# Designing a minibinder against excisionase

The target is excisionase from Gammaproteobacteria: MNQSELDLNQWVTIQELAKRYRQFSLSQLKHLIWKRREHHGLARCYRIIGKKGYINLNLFTMWMNGELPEQNGATDK

The starting minibinder is: MKSLEDFKQMTVAVANEMGTPKAAEMAALVRKTKSFDELDYAIEVIVQYIYDMPELKEHLKKFDAIFEEMMAQT

Every structure and every effect on binding described here comes from computation, not from experiment.

## The binder's third and fourth helices

What happens when the binder takes Tyr41Asp, Gln48Asp and Tyr51Lys together in helix 3? It becomes a poorer predicted binder, so the start remains the working design. Tyr41 originally lies against target Ile48 and Lys51, while Gln48 and Tyr51 both engage target Arg37. The variant cannot be placed reliably on the target, so its contacts offer no explanation.

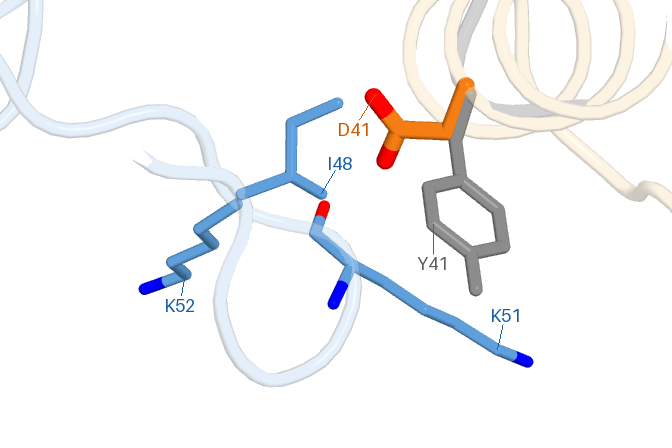
Tyr41Asp laid onto the earlier pose near target Ile48, Lys51 and Lys52, with the old side chain gray, the new one orange and the target's residues blue. In every panel, a dashed line is a polar contact in that particular model; only those that persist from model to model count as bonds in the text.

How does a trial of Val47Asp in helix 3, with Asp64Phe and Phe67Ile in helix 4, fare? By the model it is less likely to bind. All three original residues meet target Trp34. Putting a charge beside that ring may be costly, but the variant's placement is uncertain and no single substitution can be blamed.

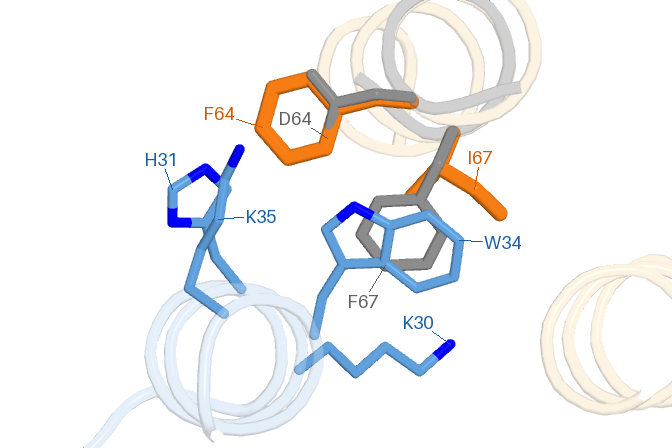
Asp64Phe and Phe67Ile laid onto the earlier pose near target His31, Trp34 and Lys35.

## Around target Lys51 and Lys52

What does Tyr41Asp do alone? It gives a far better predicted binder, which becomes the working design. The aspartate trades tyrosine's packing for a salt bridge to target Lys52, suggesting that negative charge suits this lysine pair. Nearby, binder Leu29 now reaches target Lys51. The other substitutions in the first trial evidently mask this benefit.

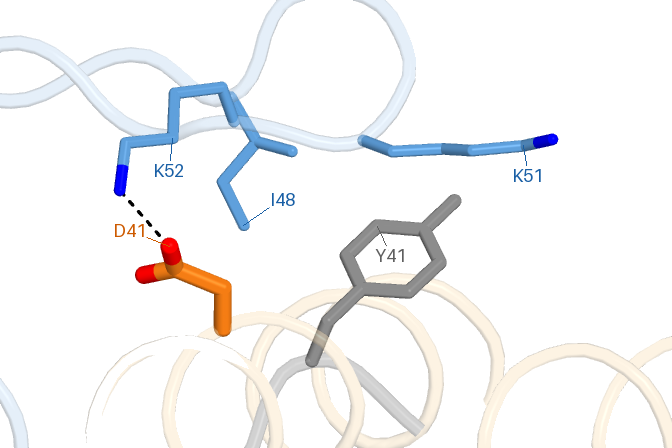
Tyr41Asp with target Ile48, Lys51 and Lys52.

And Leu29Asp, in helix 2? The model makes this variant more likely to bind, and it is carried forward. Leucine only rests against target Lys51. Aspartate keeps that contact and also pairs with the lysine's charged tip, which probably accounts for the gain.

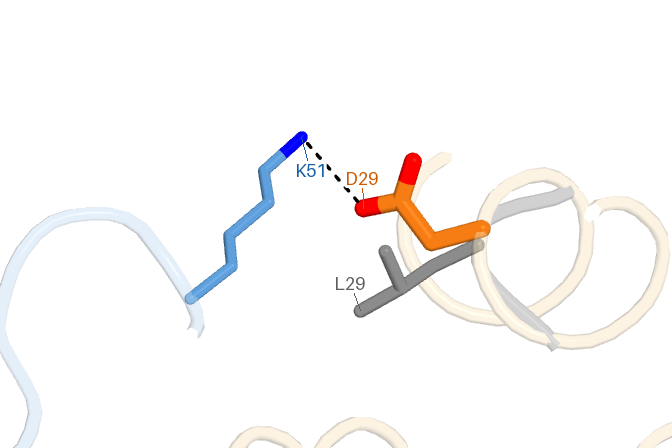
Leu29Asp with target Lys51.

## Along the target from Lys30 to Arg37

What follows from shortening an acid in helix 4, with Glu68Asp? The result is a poorer predicted binder. The salt bridge to target Lys35 survives, but target His31 loses both its hydrogen bond from this position and its contact with binder Phe67. In this design, glutamate's extra reach appears useful.

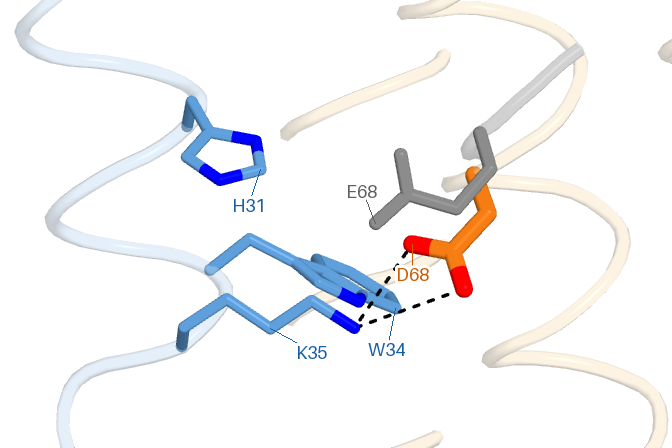
Glu68Asp with target His31, Trp34 and Lys35.

What about exchanging an acid for a ring in helix 3, with Asp40Tyr? Predicted binding is about the same, and the working design stays. The salt bridge to target Lys30 gives way to a hydrogen bond with that residue's backbone, while packing against it continues. The two arrangements seem to be of similar worth.

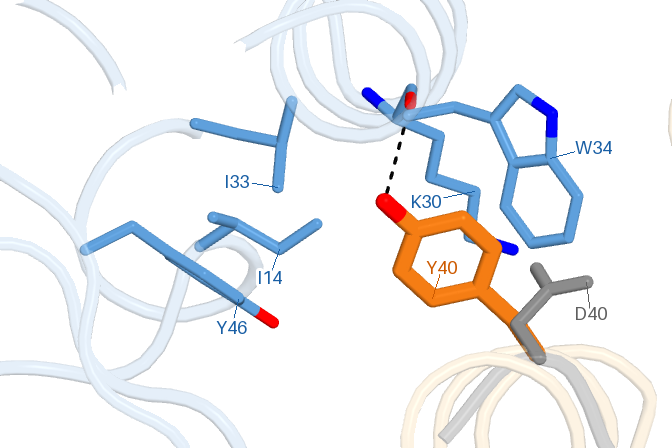
Asp40Tyr with target Ile14, Lys30 and Trp34.

Farther along helix 3, how does Tyr51Asn compare? It leaves the design less likely to bind, by the model. Asparagine still touches target Arg37, but binder Gln48 loses its hydrogen bonds to target Arg36 and Arg37. The broad tyrosine ring may help hold that network in place.

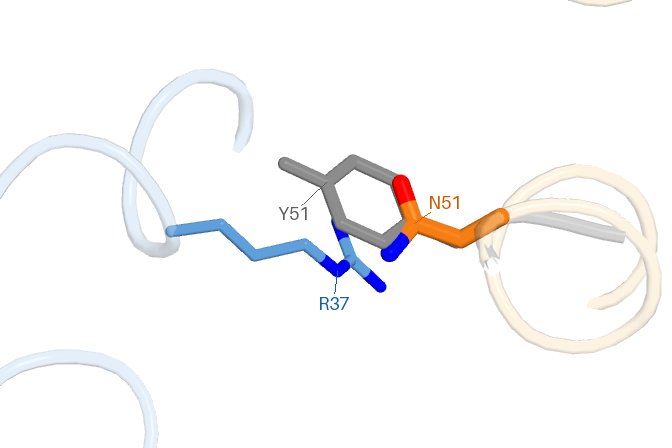
Tyr51Asn with target Arg37.

Where does a trial combining Tyr51Glu with Phe63Ile and Phe67Ile in helix 4 land? This is a far poorer predicted binder. In the working design, Tyr51 lies on target Arg37, Phe67 covers target Lys30, His31 and Trp34, and Phe63 only grazes that tryptophan. Lost aromatic surface is a plausible cause, though there is no dependable structure of the new complex to check.

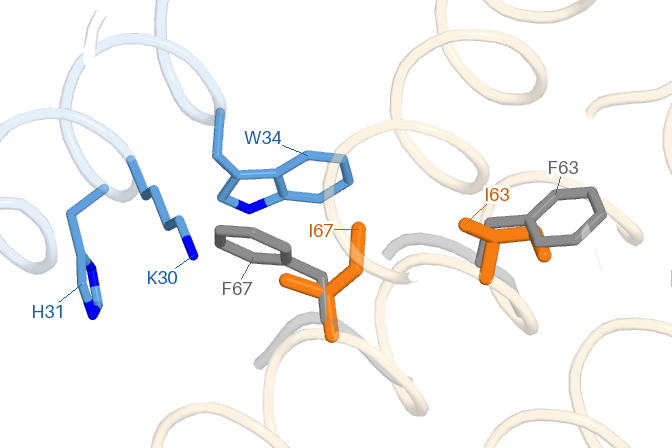
Phe67Ile and Phe63Ile with target Lys30, His31 and Trp34.

What if helix 3 takes the large hydrophobic side chains of Ile43Trp, Glu44Met and Tyr51Trp? The model rates binding much less likely. Trp43 stays on target Trp34, Met44 reaches target Ile33 and Tyr46, and Trp51 extends to target Glu38. However, the salt bridges from binder positions 44 and 68 to target Arg36 and Lys35 disappear, as does Gln48's hydrogen bond to target Arg37. The added packing apparently cannot repay these polar losses.

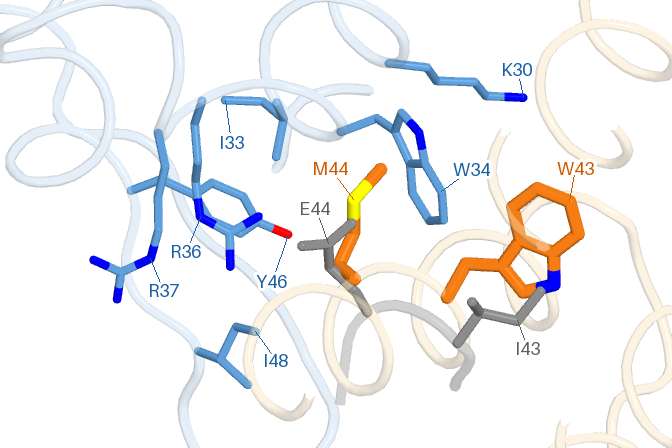
Glu44Met and Ile43Trp with target Ile33, Trp34, Arg36 and Tyr46.

How does the single substitution Gln48Tyr, in the same helix, turn out? It makes a much poorer predicted binder. Glutamine hydrogen-bonds to target Arg36 and Arg37, whereas tyrosine lies against target Arg47 and Ile48 and makes neither bond. This points to the amide's hold on the arginine pair as an important part of the interface.

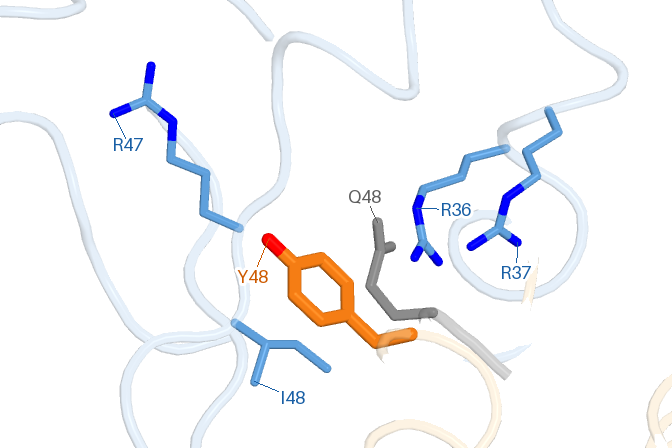
Gln48Tyr with target Arg36, Arg37, Arg47 and Ile48.

What happens when Asp40Tyr returns alongside Ile43Leu and Glu44Gln? This variant is more likely to bind, by the model, and becomes the working design. Tyr40 again bonds to the backbone of target Lys30 and now also touches target Ile14. Leu43 keeps the contact with target Trp34, and Gln44 holds target Arg36 by a hydrogen bond instead of a salt bridge. Since Asp40Tyr alone changes little, the gain seems to need at least one of its companions.

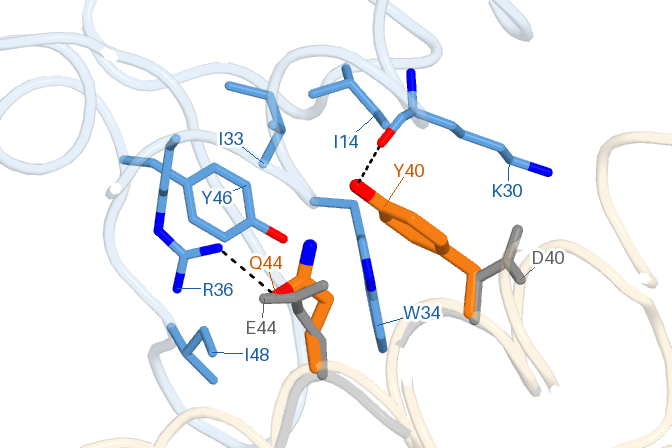
Glu44Gln and Asp40Tyr with target Ile14, Lys30, Trp34 and Arg36.

## Helix 4 and target His31

What does Glu68Asp do in this new setting? This time predicted binding hardly moves, and Glu68 stays. Glutamate engages target His31 and Lys35, while aspartate makes no lasting contact. The contacts do not explain why the earlier penalty vanishes, but a substitution's effect can depend on the design around it.

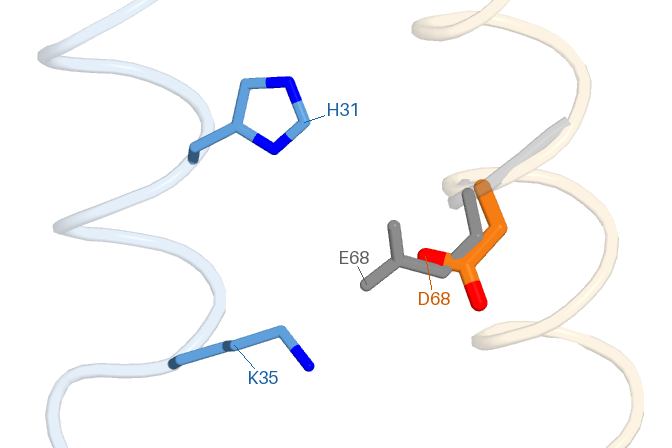
Glu68Asp with target His31 and Lys35.

Does adding a hydroxyl, with Phe67Tyr, matter? The model finds the variant about as likely to bind, and it is not adopted. The ring remains on target Trp34 and gains hydrogen bonds to the side chain and backbone of target His31. Binder Glu68 loses its own bond to that histidine, so the changes may cancel.

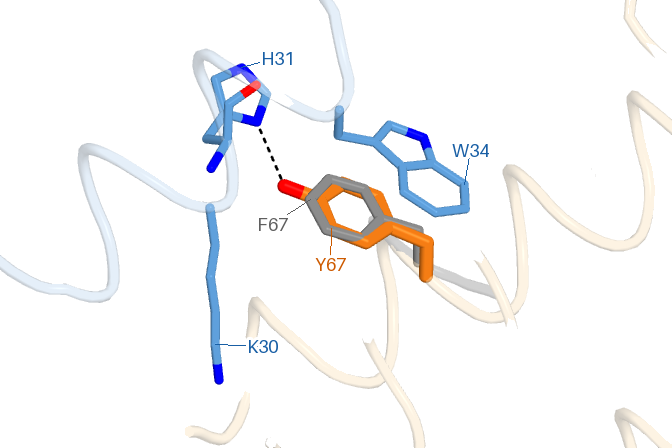
Phe67Tyr with target Lys30, His31 and Trp34.

## The rim and the middle of the interface

What comes of Phe36Trp, early in helix 3? It is neither a better nor a poorer predicted binder, so Phe36 remains. Either ring only brushes target Lys30, and the extra bulk seems to find nothing to engage.

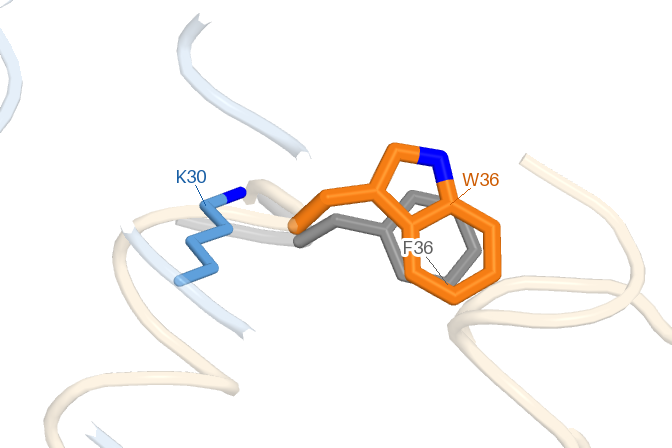
Phe36Trp with target Lys30.

And if Phe36Trp comes with Tyr40Gln and Gln44Asp? Now the design is less likely to bind, by the model. Trp36 has no persistent contact, and Gln40 gives up both target Ile14 and the backbone bond to target Lys30. Binder Asp44 and Asp41 form salt bridges to target Arg36 and Lys52 respectively, but these apparently do not compensate.

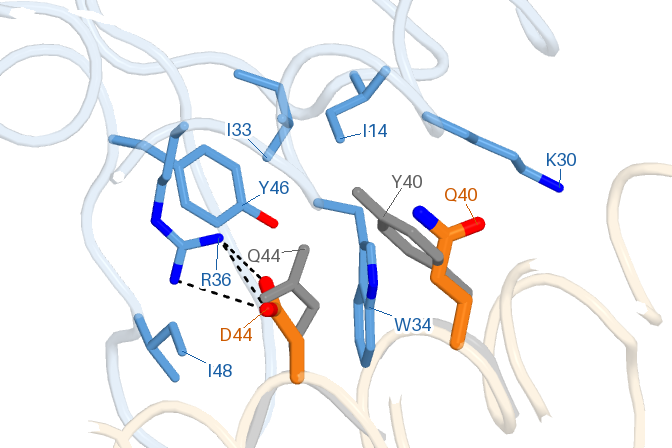
Gln44Asp and Tyr40Gln with target Ile14, Lys30, Trp34 and Arg36.

How do Tyr40Lys, Asp41Glu and Val47Gln fare together in helix 3? They yield a poorer predicted binder. Glu41 reaches the backbone of target Gly53, where Asp41 now only skims the surface, and Gln47 adds hydrogen bonds to target Trp34, Arg36 and Arg37. Yet Lys40 loses tyrosine's backbone bond and its contact with target Ile14, and sets a positive charge beside target Lys30. That may outweigh the gains, though the trial does not isolate it.

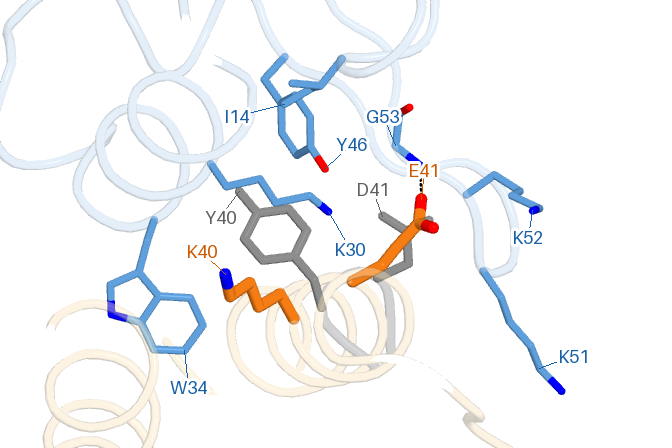
Tyr40Lys and Asp41Glu with target Ile14, Lys30, Lys52 and Gly53.

What is the effect of removing a charge in helix 4, with Glu68Asn? The modelled likelihood of binding is essentially unchanged, and the working design stands. Asparagine keeps neither of glutamate's links to target His31 and Lys35, although binder Met71 now touches the histidine. Those links again look dispensable in this setting.

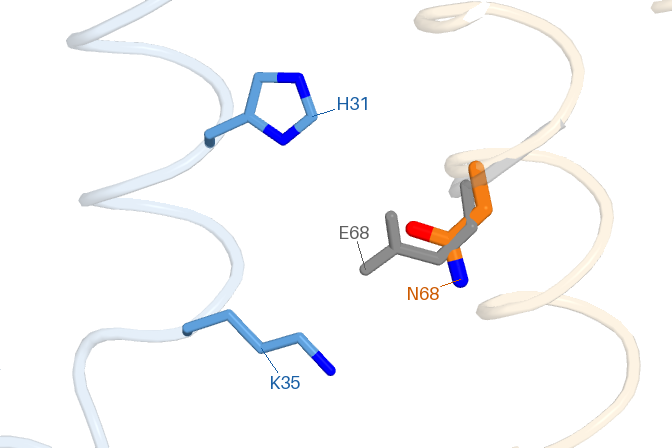
Glu68Asn with target His31 and Lys35.

What about a smaller side chain in helix 3, with Phe36Val? It gives a comparable predicted binder and is not carried forward. Valine, like phenylalanine, scarcely reaches target Lys30, and a new contact between binder Gln44 and target Tyr46 brings no evident benefit.

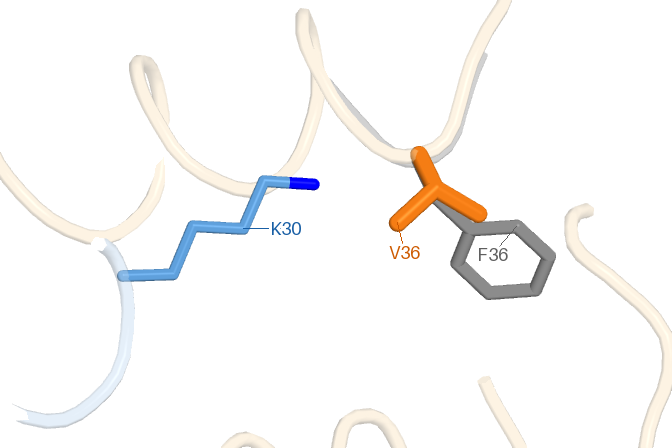
Phe36Val with target Lys30.

## The whole interface

The best design of the series carries Leu29Asp, Asp40Tyr, Tyr41Asp, Ile43Leu and Glu44Gln. It is a far better predicted binder than the start, and its interface is modelled with confidence.

Its sequence is: MKSLEDFKQMTVAVANEMGTPKAAEMAADVRKTKSFDELYDALQVIVQYIYDMPELKEHLKKFDAIFEEMMAQT

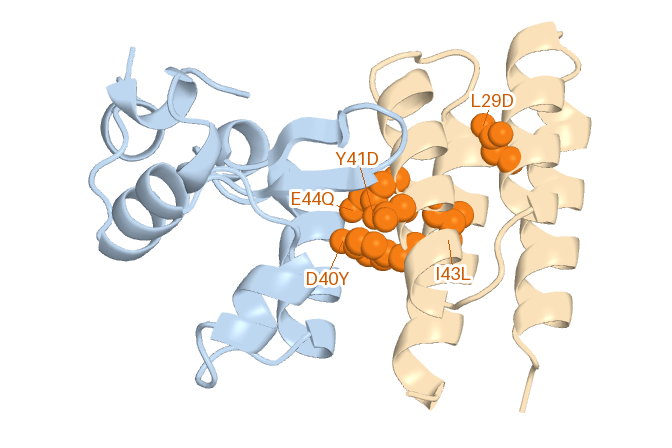
The final complex, with the target pale blue, the binder pale orange and the side chains that differ from the start as orange spheres.

So what does this target want from a binder? The predictions favor acids facing its lysines: aspartate at binder positions 29 and 41, near target Lys51 and Lys52, with Asp37 paired to target Lys30. Asp41 makes little contact in the final complex, so part of its benefit may lie in removing the tyrosine.

Around target Trp34, the favored design has hydrophobic side chains at binder positions 43 and 47, an aromatic ring at 67 and a hydrogen bond from Asp64. Facing target Arg36 and Arg37, the predictions favor glutamine at 48, supported by tyrosine at 51. Tyrosine at 40 is favored in company with Leu43 and Gln44. Binder position 36 tolerates both larger and smaller side chains, and position 68 accepts shorter ones in the final setting.

The predictions argue against breaking Gln48's hydrogen bonds or shrinking Tyr51. More tentatively, because these substitutions come in groups, they disfavor aspartate at 47, isoleucine at 67, and lysine or glutamine at 40. Extra bulk or additional salt bridges do not ensure a better predicted binder when existing contacts are lost in exchange.